# Substitutions in a nanobody designed against an HPr family protein

The target is an HPr family phosphocarrier protein from Domibacillus.

Target sequence: MTMLQKQIVVGLDPGLESRAASHFVQKASSFSSDILLIKNEKKVAAKSIMGIMASAIRQGDNVTLITNGQDEEKAIHVLGGILTSGFDK

Starting nanobody, numbered sequentially along the chain: EVKLVESGGGLVQPGGSLRLSCAASGSTFILNEMGWYRQTPGKQRDLVADIASDGRTLYGDSVKGRFTISRDNTKNTVYLQMNSLKPEDTAVYYCYGFFSSRTMYWGQGTQVTVSS

Modelled complex:
Amino acid sequence: MTMLQKQIVVGLDPGLESRAASHFVQKASSFSSDILLIKNEKKVAAKSIMGIMASAIRQGDNVTLITNGQDEEKAIHVLGGILTSGFDK
Amino acid sequence: EVKLVESGGGLVQPGGSLRLSCAASGSTFILNEMGWYRQTPGKQRDLVADIASDGRTLYGDSVKGRFTISRDNTKNTVYLQMNSLKPEDTAVYYCYGFFSSRTMYWGQGTQVTVSS
């Protein structure tokens, strides 16, 4: 198994705050893979609501999404899509 | 294997209180975070409260000031004191525990109903 990574300019408006952060973490938690976000060389577990809230990821930020596990391909597609385009699209 | 067992839900009138408990059995390690999400029919789960093993807390905006989360690391148990309950607090409350960057444990949910 090889991990996947994708560099993303966050398109989600206004970013991972409040309910959007809660929903992103909930979606991340549905995957069995290890899932990390990197912003400014700081690693954040995508399944940690405390970490995601503290990361202050906002629209326009550059982040790296890393997935590693059995469902890593689905995880990077779904979560990457949310970060790029938002929950509706 | 780790198993989360929730208790404390039920029916209560507006303005009342409930205390939820959730014990993680089958593990000797301390979970990095424990907490609750809640879900109303047709909606995604929303954060209620989260508490880290070192005691740091995080609350959803709609429950700040009314709910208090605490934990007992020696029992791997998390508690949610819910005061000043409102009808909009009606939901299924799911306990969770988070360990490492990967492992999320979920309870089966307990119903909280706030109604006259």

All structures and binding effects described here are model predictions, and none was measured experimentally.

Candidate 1. R56Y/S101H/M104H places aromatic rings at three binder positions. R56 in CDR2 rests against target M50, while in CDR3, S101 hydrogen-bonds to target D34 and M104 lies against target S29 and K47. Here's the takeaway: predicted binding deteriorates sharply. The model cannot place the variant reliably. Rigid rings may fit poorly where flexible or small side chains sat, but no single substitution can be blamed.

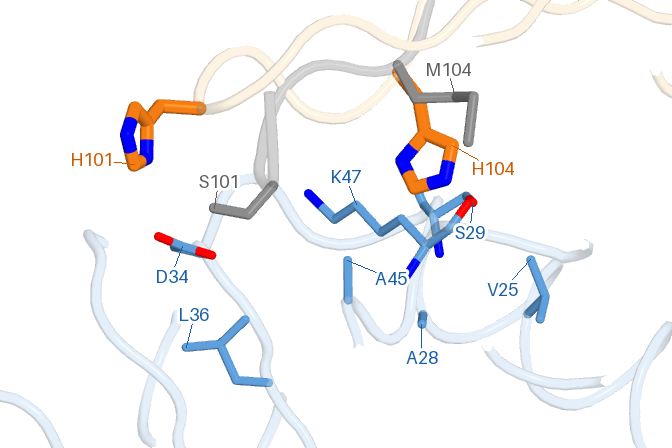
M104H and S101H overlaid on the parent pose near target S29, D34 and K47, with old side chains gray, new ones orange and target residues blue. Each close-up shows one of several predicted models, with close polar atoms joined by dashes; the description keeps to bonds found in a majority of the models.

Candidate 2. S101D puts a carboxylate in place of the CDR3 hydroxyl that bonds to target D34. In our computational screen, it is predicted to leave binding about unchanged. D101 gives up that bond and rests on target A45, while binder R102 gains a salt bridge to target D34. The loss and gain may offset each other. The starting design remains the parent sequence, the best so far and the basis for further substitutions.

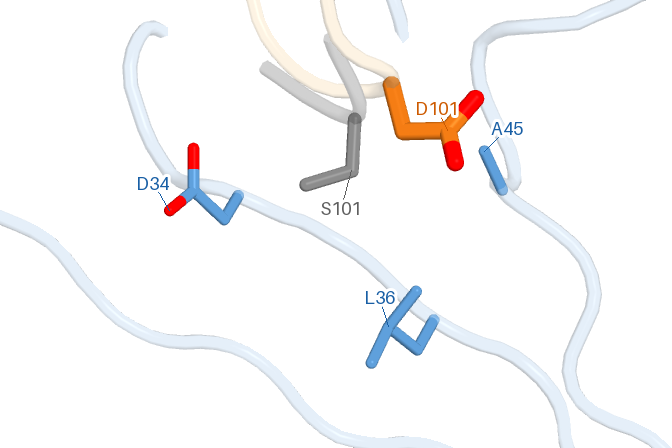
S101D beside target D34, L36 and A45.

Candidate 3. In S53V/T57P/R102A, the CDR2 residue S53 has no consistent target contact, and T57 only grazes target M50. R102 in CDR3 lies against target D34, hydrogen-bonds to the backbone of target S32, and bonds through its own backbone to target K47. Compared with the parent sequence, the variant is predicted to reduce affinity greatly. No dependable complex emerges. Proline and branched valine restrict the backbone, so they could distort CDR2.

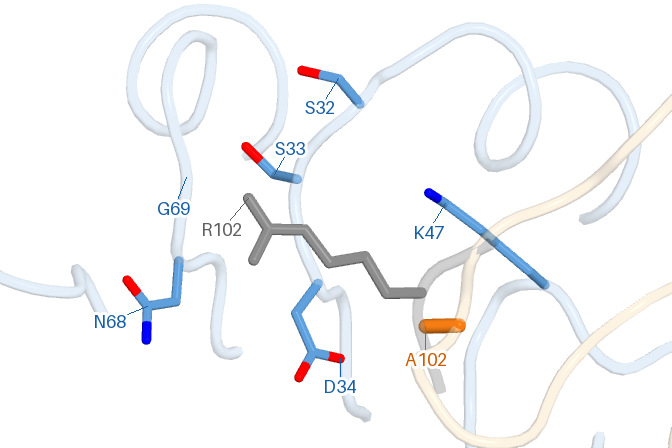
R102A overlaid on the parent pose near target S32, D34 and K47.

Candidate 4. R102A alone shortens the arginine that touches target S32, D34 and K47. With this substitution, the modelled interaction is essentially undisturbed. A102 loses the bond to target S32 but keeps the D34 contact and the backbone bond to K47. The long side chain therefore seems dispensable, which points to the CDR2 substitutions, or the combination, in candidate 3. The parent sequence is retained.

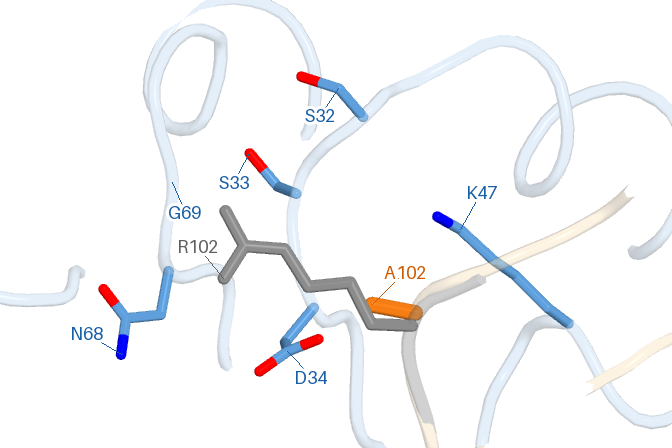
R102A beside target S32, D34 and K47.

Candidate 5. E33R/A52N/R102K involves all three CDRs. E33 in CDR1 nestles against target S48 and hydrogen-bonds to it, A52 in CDR2 touches target M50, and R102 lies over target D34. In predicted binding against the parent sequence, the advantage goes to the parent by a wide margin. The variant's placement is uncertain. Since position 102 tolerates alanine, the likelier causes are the charge reversal at 33 and the larger, polar residue beside the target's methionine.

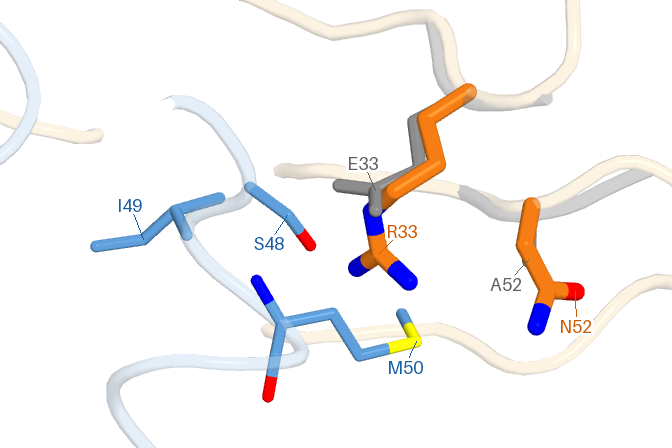
E33R and A52N overlaid on the parent pose near target S48, I49 and M50.

Candidate 6. E33D/R56I/S101P alters the binder residues that meet target S48, M50 and D34, respectively. Edited this way, the nanobody is expected to bind much less strongly. The prediction does not settle on a binding mode. Aspartate keeps the charge but may be too short to reach target S48, and proline may strain CDR3, though these effects cannot be separated.

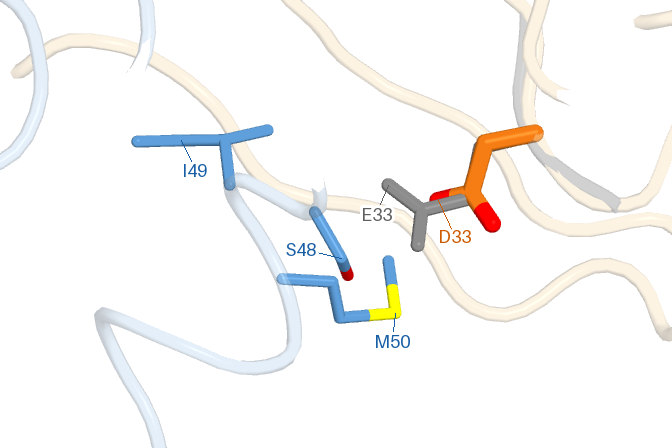
E33D overlaid on the parent pose near target S48, I49 and M50.

Candidate 7. R56F/M104L puts phenylalanine at the CDR2 position touching target M50, and leucine at the CDR3 position touching target S29 and K47. The takeaway is that computed binding deteriorates severely, leaving no trustworthy pose. Both new residues are hydrophobic, but that alone does not ensure a fit. The unbranched chains of arginine and methionine may follow this surface more easily.

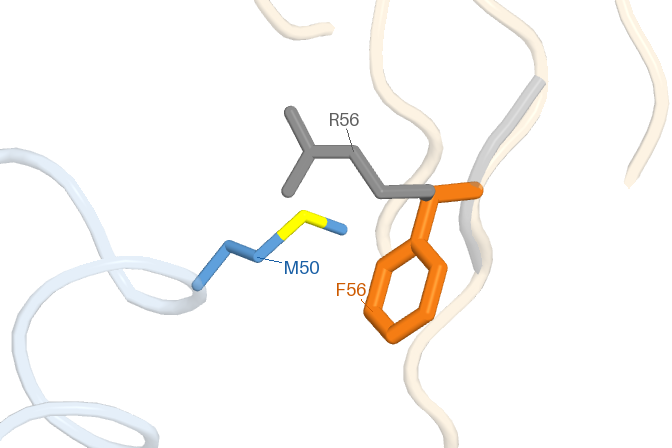
R56F overlaid on the parent pose near target M50.

Candidate 8. E33W/L58G replaces the binder's hydrogen-bond partner for target S48 and removes a CDR2 side chain that covers target I49, M50 and M53. Our screen predicts that it weakens binding drastically. The model finds no convincing arrangement. Tryptophan could crowd the target's serine, while glycine would leave a hydrophobic stretch of target helix uncovered.

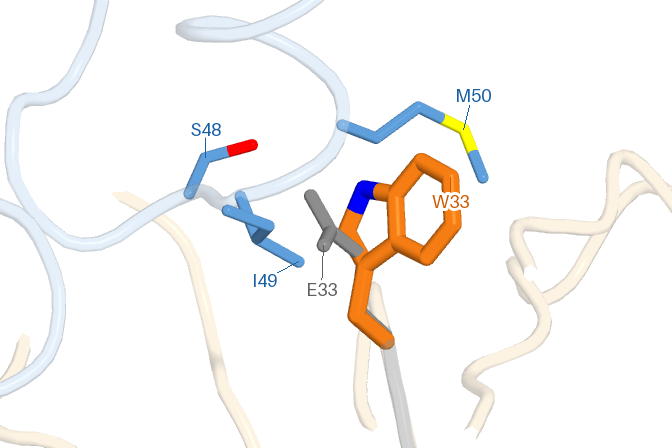
E33W overlaid on the parent pose near target S48, I49 and M50.

Candidate 9. A52W enlarges the small CDR2 residue that sits against target M50. Relative to the parent sequence, it is predicted to reduce affinity steeply, and the complex can no longer be modelled with confidence. Here a single substitution is responsible. The space beside the target's methionine probably fits a methyl group but not an indole ring.

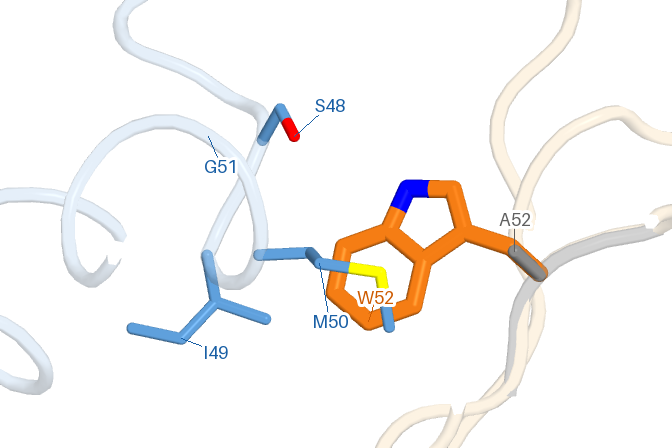
A52W overlaid on the parent pose near target S48, I49, M50 and G51.

Candidate 10. F98L changes a CDR3 ring that lies against target A45, K47 and S48. Due to F98L, the predicted interaction is reinforced. L98 still touches target K47 and S48 but no longer A45, and binder S101 loses its bond to target D34. These losses do not explain the gain, although a smaller hydrophobic side chain may sit more comfortably on the target's loop. This variant becomes the parent sequence.

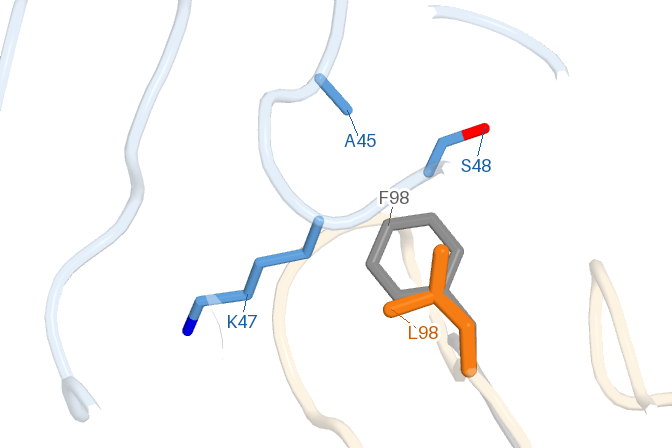
F98L beside target A45, K47 and S48.

Candidate 11. R56T/F99D/R102L changes the binder's R56, on target M50, and two CDR3 residues. F99 makes no lasting target contact, while R102 touches target D34 and keeps its backbone bond to target K47. Set against the parent sequence, the variant comes out far behind in predicted binding. Its pose is unresolved. Threonine may be too short to cover target M50, but the other substitutions could also contribute.

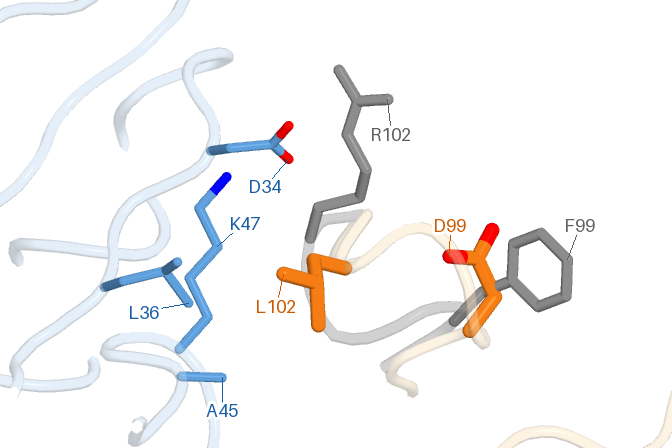
R102L and F99D overlaid on the parent pose near target D34, A45 and K47.

Candidate 12. D50S/Y96K/L98F alters D50 in CDR2, which presses on target I49, and Y96 in CDR3, which only brushes it. It also restores phenylalanine in place of L98, on target K47 and S48. With these substitutions, the nanobody is expected to bind less strongly. S50 just skims target I49 and M50, while K96 hydrogen-bonds to target S29 and the backbone of target K47. F98 regains target A45 and binder S101 bonds to target D34 again, but binder R102 loses its backbone bond. Undoing F98L and loosening contact with target I49 may outweigh the added hydrogen bonds.

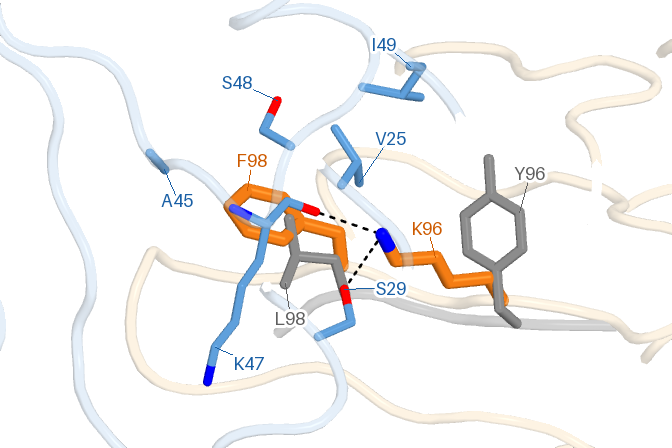
L98F and Y96K beside target S29, A45, K47, S48 and I49.

Candidate 13. E33Q/R56F/R102E neutralizes the binder's partner for target S48, puts a ring at the position facing target M50, and reverses the charge next to target D34. The takeaway here is a large deterioration in predicted binding. No reliable structure of the complex results. Repulsion between E102 and the target's aspartate is plausible, but R56F also appears in candidate 7, and E33Q is not tested alone.

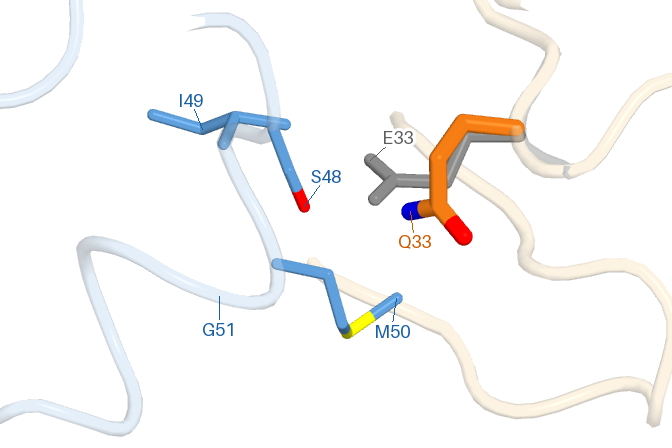
E33Q overlaid on the parent pose near target S48, I49 and M50.

Candidate 14. L58T/R102E replaces the CDR2 leucine on target I49, M50 and M53, along with the CDR3 arginine on target D34 and K47. In the screen, the pair is predicted to weaken binding greatly. The model is unsure where the variant sits. Threonine offers the target's helix less hydrophobic surface, and glutamate brings negative charge near target D34, so either could be costly.

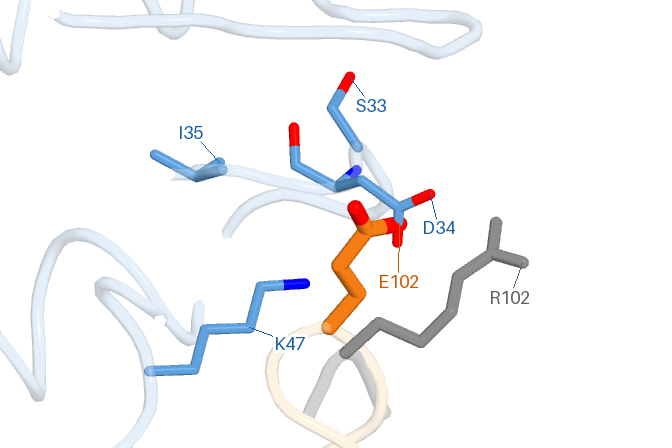
R102E overlaid on the parent pose near target D34 and K47.

Candidate 15. R56I/T57Y changes two CDR2 neighbours, of which R56 leans on target M50 and T57 hardly reaches it. Compared with the parent sequence, it is predicted to reduce affinity. I56 still lies against target M50, and Y57 remains at the fringe. The contacts are nearly the same and do not account for the decline.

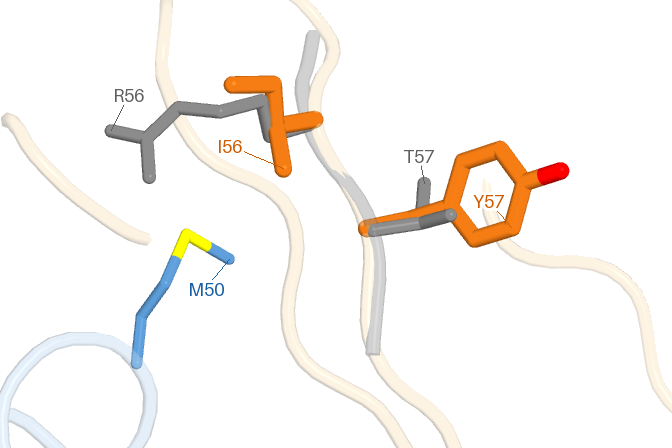
R56I and T57Y beside target M50.

Candidate 16. L58F/S101G enlarges the CDR2 residue on target I49, M50 and M53, and removes a CDR3 side chain that now only grazes target A45 and K47. Together these substitutions reinforce the modelled interaction. F58 rests on target S22 and I49, and G101 lightly touches target A45. In the binder's framework, Y37 gains a hydrogen bond to target S29, and L47 gains packing and a backbone bond with target Q26. Meanwhile, binder R45 leaves target Q26, and binder D46 loses its links to target R19 and H23. The nanobody seems to reseat itself, perhaps through the ring, the more flexible loop or both. Both substitutions enter the parent sequence.

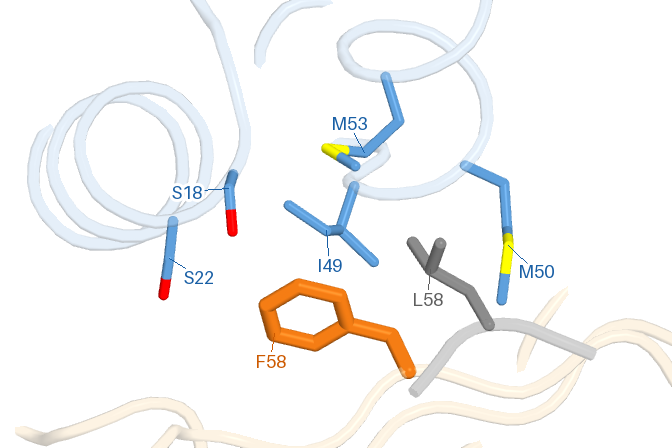
L58F beside target S22, I49, M50 and M53.

Candidate 17. F99D/R102A/T103R lies entirely within CDR3. F99 and T103 have no persistent target contacts, while R102 now forms a salt bridge with target D34. In predicted binding against the parent sequence, the advantage goes to the variant. R103 takes over the salt bridge and lies against target D34, A102 rests on target A45, and D99 makes no regular contact. Arginine may reach the aspartate more favourably from position 103, although the gain belongs to the three substitutions together. All three are kept.

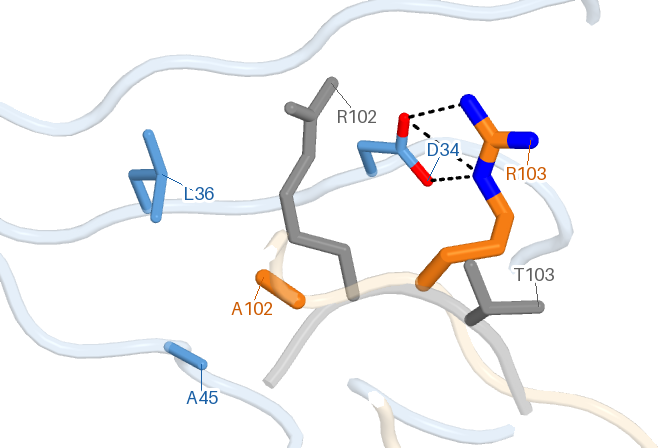
R102A and T103R beside target D34, L36 and A45.

The best design overall is candidate 17, which carries L58F/F98L/F99D/S101G/R102A/T103R. It has a confidently modelled interface and is predicted to bind far better than the starting nanobody.

Final sequence: EVKLVESGGGLVQPGGSLRLSCAASGSTFILNEMGWYRQTPGKQRDLVADIASDGRTFYGDSVKGRFTISRDNTKNTVYLQMNSLKPEDTAVYYCYGLDSGARMYWGQGTQVTVSS

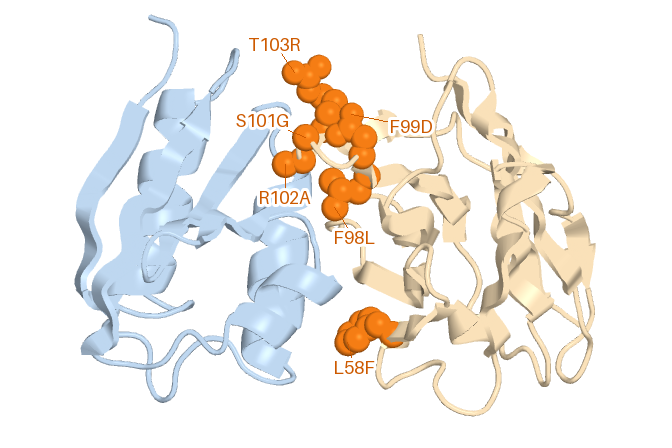
The whole final complex, with the target pale blue, the binder pale orange and the side chains that differ from the start as orange spheres.

For this target, the predictions favor close cover of its helical I49 and M50. Binder L47, D50 and a large hydrophobic residue at 58 meet target I49, while R56 lies on target M50 and position 52 stays small. On the target's K47 and S48 loop, they favor leucine over phenylalanine at binder position 98, with E33 bonding to target S48 and M104 spanning target S29 and K47.

Polar partners complete the modelled interface. Binder R103 pairs with target D34, and the small A102 rests on target A45. The framework contributes as well, with Y37 bonding to target S29, Q44 to target K27 and the L47 backbone to target Q26, while D61 forms a salt bridge with target R19.

The clearest thing to avoid is tryptophan-sized bulk at binder position 52. The predictions also disfavor variants that replace E33, R56 or M104, shrink residue 58, or put glutamate at 102, though these substitutions appear only in combinations and their individual costs remain uncertain.